The target was an acylphosphatase from Bacteroidota, a small enzyme that hydrolyses acyl phosphates. Its site combined a glycine-containing loop, a neighbouring helix and the C-terminal tail.

Target sequence: MKKTISIFVSGKVQGVCYRQSTKSRAIEFGITGFVQNLKNGNVHIIATGTDLQLSQLIEWCRHGPDAAIVQNVEVTEIPLQEFDSFKIIRF

Starting minibinder, 90 residues: MTFKEVKELIKGLSKKEAKKILMELIESNPEYKKYYAEVVEQNPNYGEDEDSILDLMIDALYLLAKNVKDPEIIKDIKELAEVVEKILEQ

Folding the sequences together gives this model.
């Protein structure tokens, strides 16, 4: 059964390929949704998948790519949304 | 060079080669240069590797596209951005 989560990632997470790495990992795990940079410096992810798939993504988000320094990962379940892919949203 | 010309030039090139050509476009296009500078300024911790720099160049193209009025130029900018995205992904 699929569910949708909203993830906010804070730290040194913009300009370090966090969005590209998130997309790569999401596709690997079978997750759909999107990732974007926020003006406040955070990365925001909307991800739809099974509990197992989403747990894998959440755990990866706590580390991020090598250049990132992740300080906090905030996860909230939101109403189910369906996506046909995983995309990077730019402006 | 135009956005359309650069799009055709960089198709199939390496990240290093594409970055070089895109930097030349930035240096020759005042509006793209302006938005690239803004994106860099907003990302003080950005990496200086090719992936990170190409990523910022794409961000700047999308920001530029939002501030251009000519639909044909908007299309050319967005198509260039899509090619750079594919180069970044391999």
């Amino acid at each position: 059964m699929k569910k949708t989560i909203s993830i906010f990632v804070s730290g040194k997470v913009q300009g370090v390929c966090y969005r590209q790495s998130t997309k790569s990992r999401a596709i690997e795990f079978g997750i759909t949704g999107f990732v974007q940079n926020l003006k406040n410096g955070n990365v925001h992810i909307i991800a739809t998948g099974t509990d197992l798939q989403l747990s894998q993504l959440i755990e990866w988000c706590r580390h991020g790519p090598d250049a990132a320094i992740v300080q906090n990962v905030e996860v909230t379940e939101i109403p189910l949304q369906e996506f046909d892919s995983f995309k990077i949203i730019r402006f | 060079m135009t956005f359309k010309e650069v799009k055709e030039l960089i198709k199939g090139l390496s990240k290093k080669e594409a970055k070089k050509i895109l930097m030349e476009l930035i240096e020759s296009n005042p509006e793209y240069k302006k938005y690239y500078a803004e994106v860099v300024e907003q990302n003080p911790n950005y990496g200086e590797d090719e992936d990170s720099i190409l990523d910022l160049m794409i961000d700047a193209l999308y920001l530029l596209a939002k501030n251009v009025k000519d639909p044909e130029i908007i299309k050319d900018i967005k198509e260039l951005a899509e090619v750079v995205e594919k180069i970044l992904e391999q």

All structures and effects on binding described here came from prediction, not laboratory measurement.

Initially, binder Tyr46 and Gly47 met the target loop at Gly15. On binder helix 4, Asp55 and Asp59 formed salt bridges with target Arg19 and Arg90, Ile58 and Tyr62 lay against Arg90, and Leu63 and Lys66 against Phe91. On helix 5, Glu85, Leu88 and Glu89 reached target Arg90, Gln20 and Lys23, respectively. Each step made swaps in the template, the best binder so far.

In step 1, Gly47→Tyr with Asp59→Tyr was predicted to be a large setback. Binder Gly47 had made a backbone hydrogen bond with target Gly15, and Asp59 had paired with target Arg19 and Arg90. The variant could not be placed reliably. Replacing a carboxylate beside these arginines with a bulky neutral ring was a plausible cause, although the loop swap may have contributed.

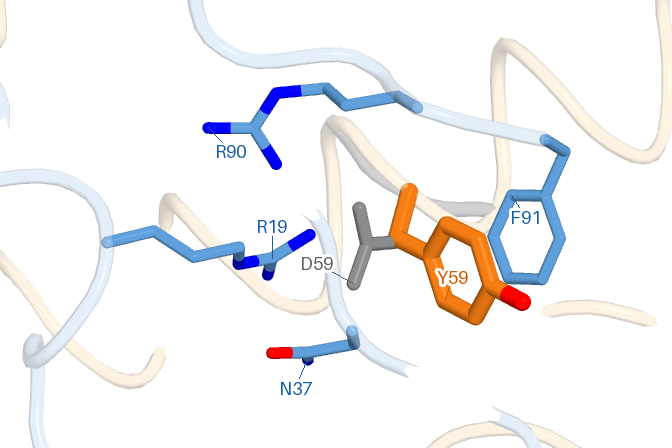
Asp59→Tyr overlaid on the template pose near target Arg19, Asn37, Arg90 and Phe91, with the old side chain gray, the new one orange and target residues blue. Throughout, dashed lines are the polar contacts of just the one model drawn; only those that persist from model to model count as bonds in the text.

In step 2, the Tyr46→Ala and Ser52→Ala variant was expected to gain affinity. Binder Ala46 still rested against target Gly15, while position 52 on helix 4 stayed marginal to Gly15 and Cys17. Binder Gly47 lost its backbone hydrogen bond, so the contacts offered no clear explanation, though a small residue may have fitted the target loop more easily. Both swaps entered the template.

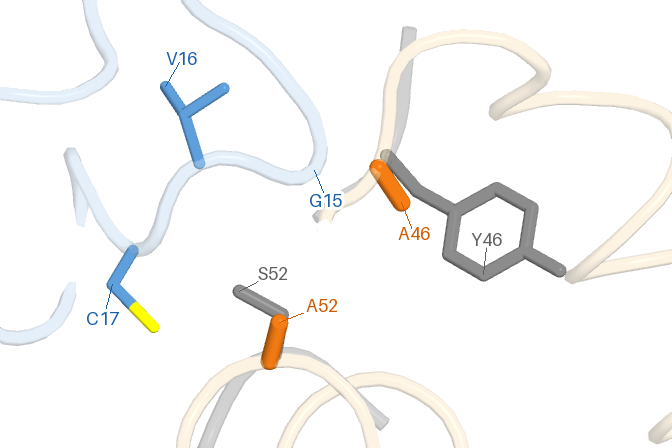
Ser52→Ala and Tyr46→Ala beside target Gly15, Val16 and Cys17.

In step 3, Leu9→Lys with Gly47→Asp was modelled as an affinity-neutral change. Position 9, on binder helix 1, had no stable target contact with either side chain. Asp47 restored the backbone hydrogen bond to target Gly15, but the pair brought no net benefit and was not kept.

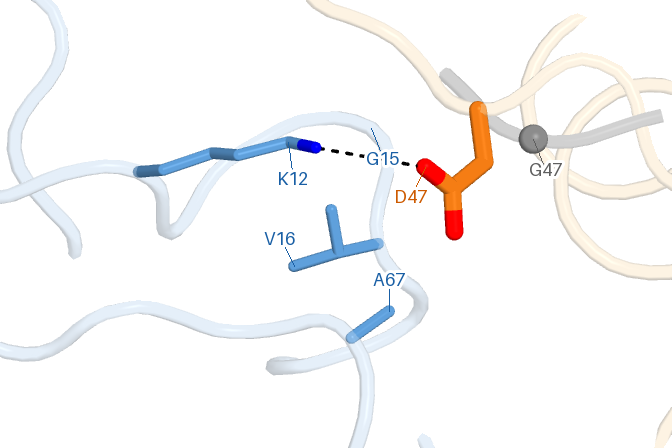
Gly47→Asp with target Lys12, Gly15, Val16 and Ala67.

In step 4, Leu63→Lys and Glu89→Ala left the binder's predicted potency about the same. Lys63 lay against target Phe91 as leucine had, presumably through its hydrocarbon stem. Ala89 gave up the salt bridge to target Lys23, and binder Ala46 lost its packing against Gly15, which suggested that neither contact was essential. The template was unchanged.

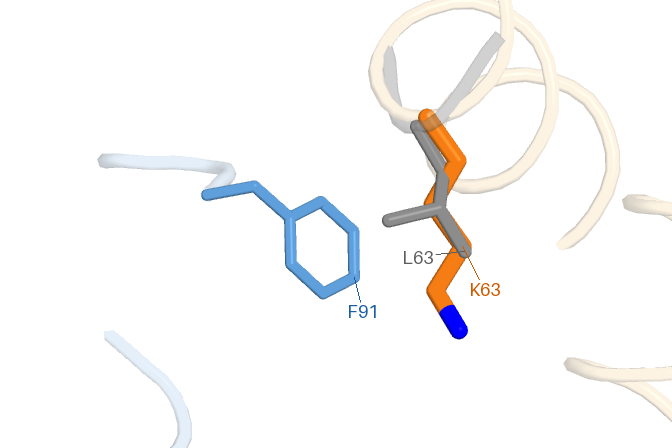
Leu63→Lys beside target Phe91.

In step 5, Ala46→Met with Glu89→Trp was a likely setback. Binder Met46 only grazed target Gly15, where alanine had sat closely, and Trp89 traded a salt bridge for packing against target Lys23 and Ser24. Because losing that bridge had been tolerated in step 4, added bulk at either position seemed the likelier cause. Neither swap was retained.

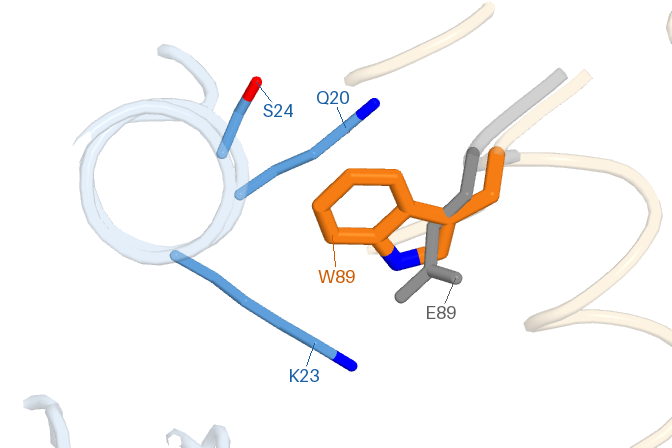
Glu89→Trp near target Gln20, Lys23 and Ser24.

In step 6, the Glu50→Pro and Ala52→Ser variant was computed to keep roughly the template's affinity. Position 50 on binder helix 4 made no lasting contact before or after, and the restored Ser52 merely brushed target Cys17. The pair was not adopted, but tolerance of the reversion hinted that Tyr46→Ala had mattered more in step 2.

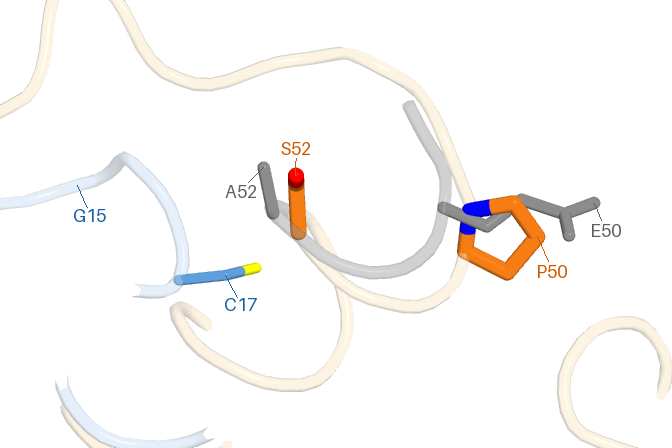
Ala52→Ser and Glu50→Pro with target Gly15 and Cys17.

In step 7, Gln42→Met with Gly47→Asp was an affinity-enhancing change in the prediction. On binder helix 3, Gln42 had made no stable contact, whereas Met42 settled against target Phe91, as did binder Val39. Asp47 again bonded to the target Gly15 backbone. Methionine's flexible, nonpolar chain suits an aromatic ring, and since Asp47 had brought no gain alongside Lys9, Met42 was the likelier contributor, though it was not tested alone. Both swaps were carried forward.

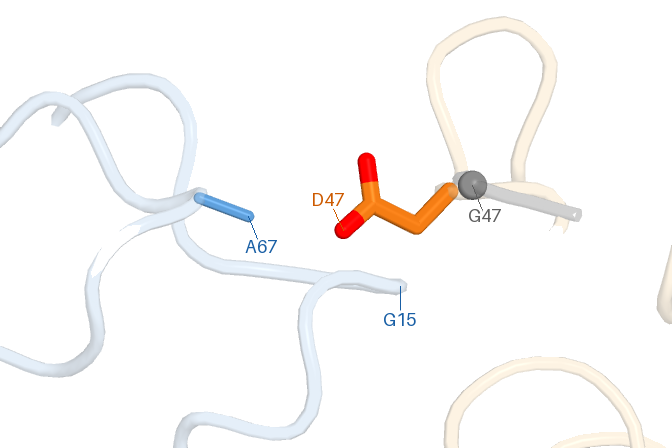
Gly47→Asp beside target Gly15 and Ala67.

In step 8, Ala46→Leu and Asp51→Thr rendered the binder less potent in modelled binding. Thr51, on helix 4, pressed against target Cys17 and Gln20, which aspartate had only skimmed. Binder Asn43 gained a hydrogen bond to the target Gly15 backbone, and Asn45 reached target Lys12. Leu46, however, lost close contact with Gly15, as methionine had. That loss, or removal of a negative charge near a basic site, may have outweighed the additions, and the template stood.

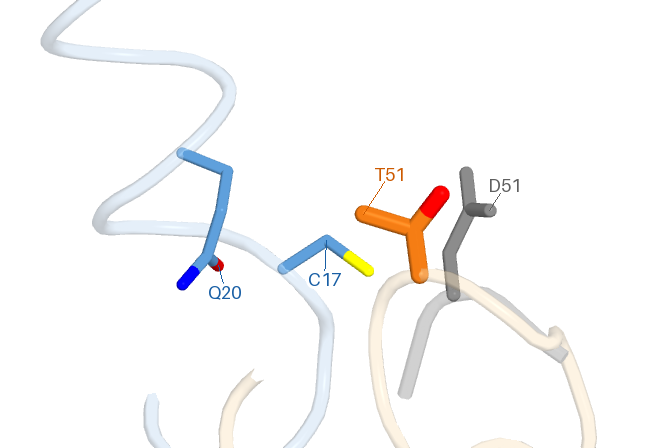
Asp51→Thr with target Cys17 and Gln20.

In step 9, Val40→Leu with Tyr62→Phe was predicted to be an improvement. Position 40 on binder helix 3 stayed out of steady contact, and Phe62 lay against target Arg90 as tyrosine had, so the hydroxyl appeared dispensable. The contacts did not explain the gain; better packing within the binder was one possibility. Both swaps joined the template.

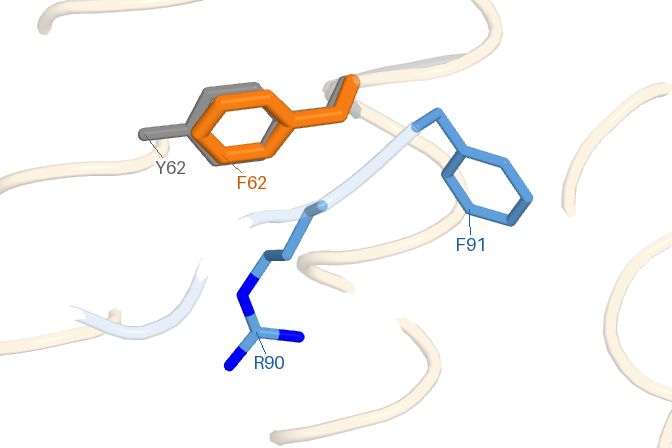
Tyr62→Phe near target Arg90 and Phe91.

In step 10, the Asp55→Ser and Leu63→Phe variant was expected to lose much of its affinity. Binder Ser55 hydrogen-bonded to target Arg19, Gln20 and Arg90, but a neutral hydroxyl could not reproduce aspartate's salt bridges to the arginines. Phe63 stayed against target Phe91 while binder Met42 lost contact with it. Lost charge pairing and crowding around the ring were both plausible causes, and the variant was dropped.

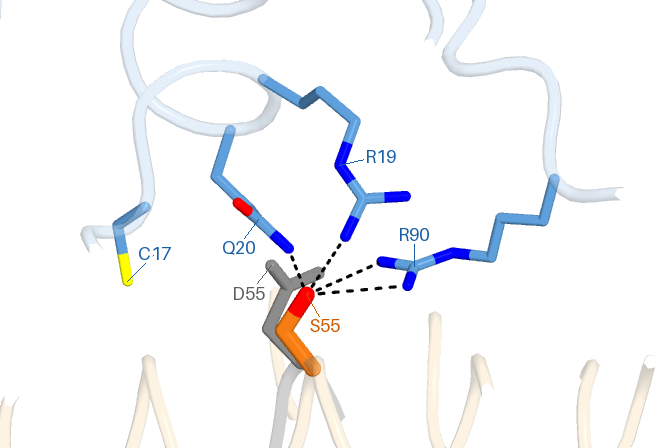
Asp55→Ser among target Cys17, Arg19, Gln20 and Arg90.

In step 11, Met42→Arg with Asp59→Phe was computed to be a strongly affinity-reducing change. Both original binder residues had touched target Phe91, and Asp59 had also bridged to Arg19 and Arg90. No dependable binding mode emerged, and the swaps were discarded. As in step 1, a ring had replaced the acid at 59, and here an added positive charge may also have repelled the basic site.

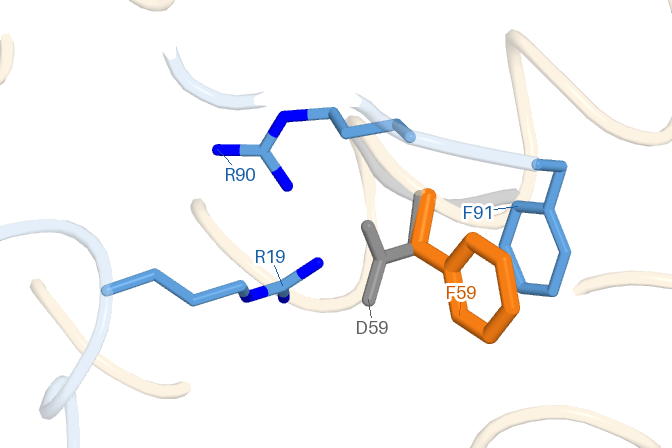
Asp59→Phe overlaid on the template pose, with target Arg19, Arg90 and Phe91.

In step 12, Asp51→Tyr and Ile58→Asp made the binder far less potent by prediction. Binder Asp51 had been peripheral to target Cys17, whereas Ile58 had supported the Arg90 side chain. The variant's placement was uncertain, so new contacts could not be assessed. Losing that nonpolar support was a possible cause, but so was the bulk of Tyr51. Neither was kept.

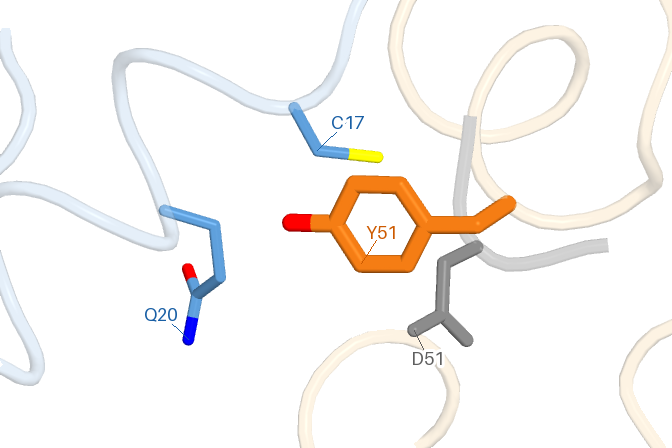
Asp51→Tyr near target Cys17 and Gln20.

In step 13, Ile58→Gln with Glu85→Gln was likely a major setback. Binder Gln58 still lay against target Arg90 and added a hydrogen bond to it. Gln85 lost the Arg90 salt bridge and bonded to target Gln20, as did binder Asp55. Neutral hydrogen bonds apparently substituted poorly for the combination of charge and hydrophobic surface around Arg90, and the template remained.

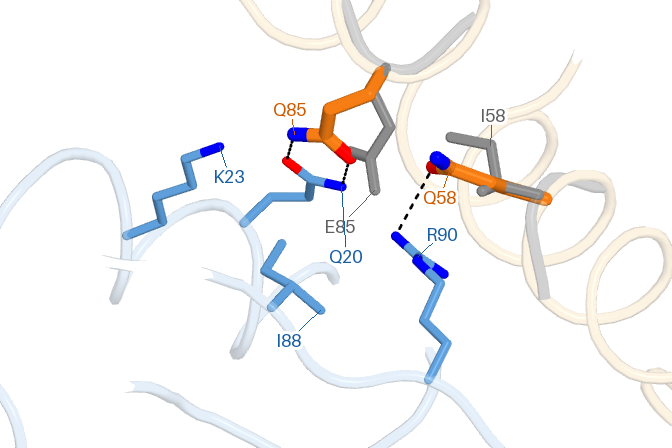
Glu85→Gln and Ile58→Gln with target Gln20, Lys23, Ile88 and Arg90.

In step 14, the Ala46→Tyr and Ile58→Asp variant was predicted to lose affinity sharply. The replaced binder residues had contacted target Gly15 and Arg90, respectively, and the variant had no trustworthy placement. Since Tyr46 had been compatible with the starting interface, Asp58 was the stronger suspect. The pair was set aside.

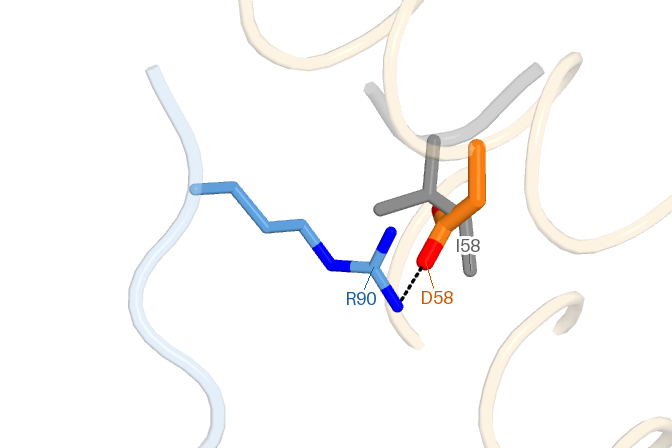
Ile58→Asp beside target Arg90.

In step 15, Leu56→Asn with Ile58→Asp was modelled as a severely affinity-reducing change. Leu56, on binder helix 4, had made only glancing contact with target Gly15. Once more the complex was poorly defined, and the template was retained. The recurrence with different partner swaps implicated Asp58: although opposite in charge to target Arg90, aspartate lacks isoleucine's nonpolar surface and is less favourable within a helix.

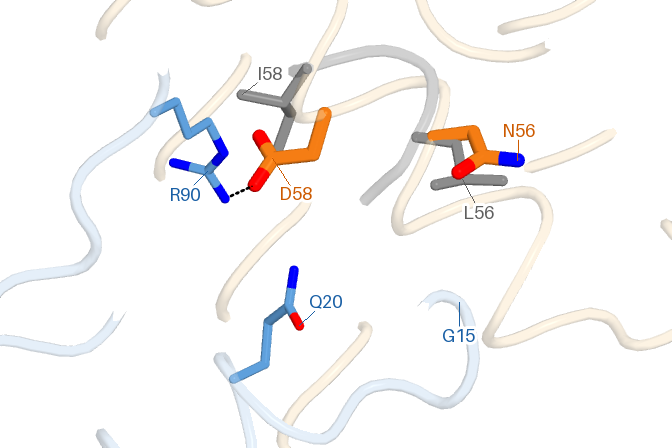
Ile58→Asp and Leu56→Asn with target Gly15, Gln20 and Arg90.

In step 16, Met42→Leu and Asn43→His lowered the binder's expected potency. Leu42 did not hold methionine's contact with target Phe91, perhaps because its branched chain had less reach. In the adjoining binder loop, His43 exchanged asparagine's hydrogen bond to the target Gly15 backbone for packing against Gln14. Either loss could have been responsible, and neither swap was adopted.

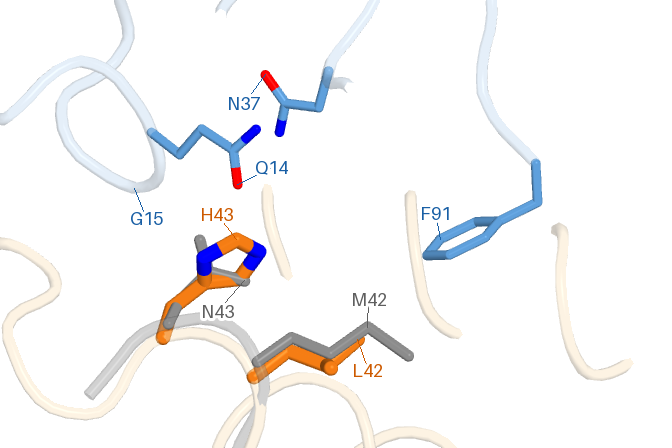
Asn43→His and Met42→Leu near target Gln14, Gly15, Asn37 and Phe91.

In step 17, Ala46→Asp with Leu63→Val was computed to be a large setback. Binder Val63 still met target Phe91, but Asp46 no longer held against Gly15, and the backbone hydrogen bond from binder Asp47 disappeared. A charged group may have been unsuited to this close approach between loops, although a cost from the shorter valine could not be excluded. The template was unchanged.

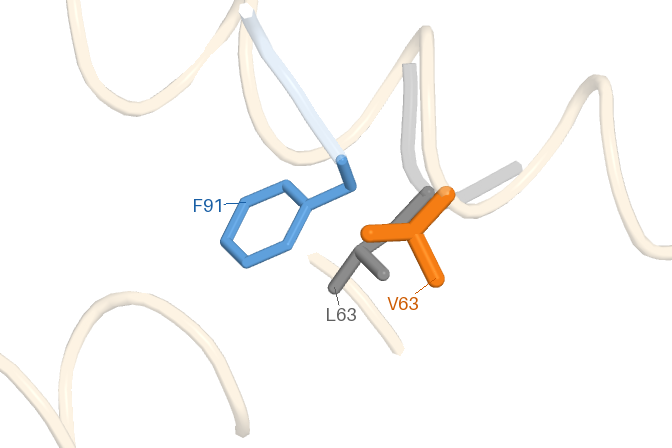
Leu63→Val beside target Phe91.

The best design was the template from step 9, carrying Val40→Leu, Gln42→Met, Tyr46→Ala, Gly47→Asp, Ser52→Ala and Tyr62→Phe. It was predicted to bind far better than the starting design, with a confidently modelled interface.

Final sequence: MTFKEVKELIKGLSKKEAKKILMELIESNPEYKKYYAEVLEMNPNADEDEDAILDLMIDALFLLAKNVKDPEIIKDIKELAEVVEKILEQ

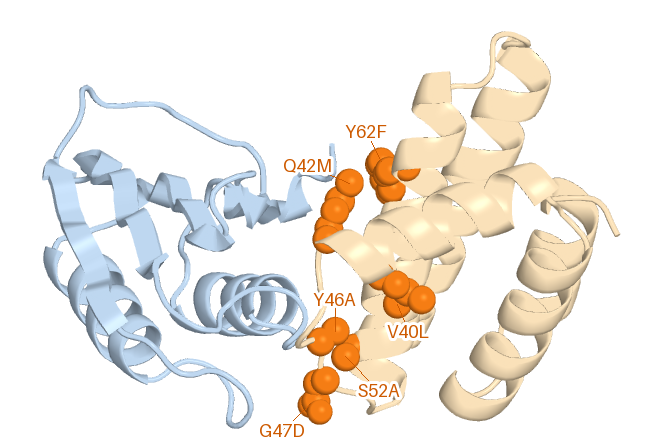
The final complex, with the target pale blue, the binder pale orange and side chains that differ from the start as orange spheres.

Overall, the predictions favoured a binder that met the target's arginines with both charge and nonpolar surface: Asp55 and Asp59 paired with Arg19 and Arg90, while Glu85, Ile58 and Phe62 further surrounded Arg90. Target Phe91 was best served by aliphatic chains from binder Met42, Leu63 and Lys66, with lysine also tolerated at 63. At target Gly15, the preferred arrangement was a small Ala46 flanked by hydrogen bonds from Asn43 and the Asp47 backbone. Binder Leu88 covered target Gln20, and the bridge from Glu89 to target Lys23 appeared optional.

Because swaps came in pairs, individual roles remained inferences. With that limit, the predictions argued against neutralising binder positions 55, 59 or 85, placing a polar residue at 58, or adding bulk or charge at 46. Extra peripheral contacts did not rescue variants that disturbed these features.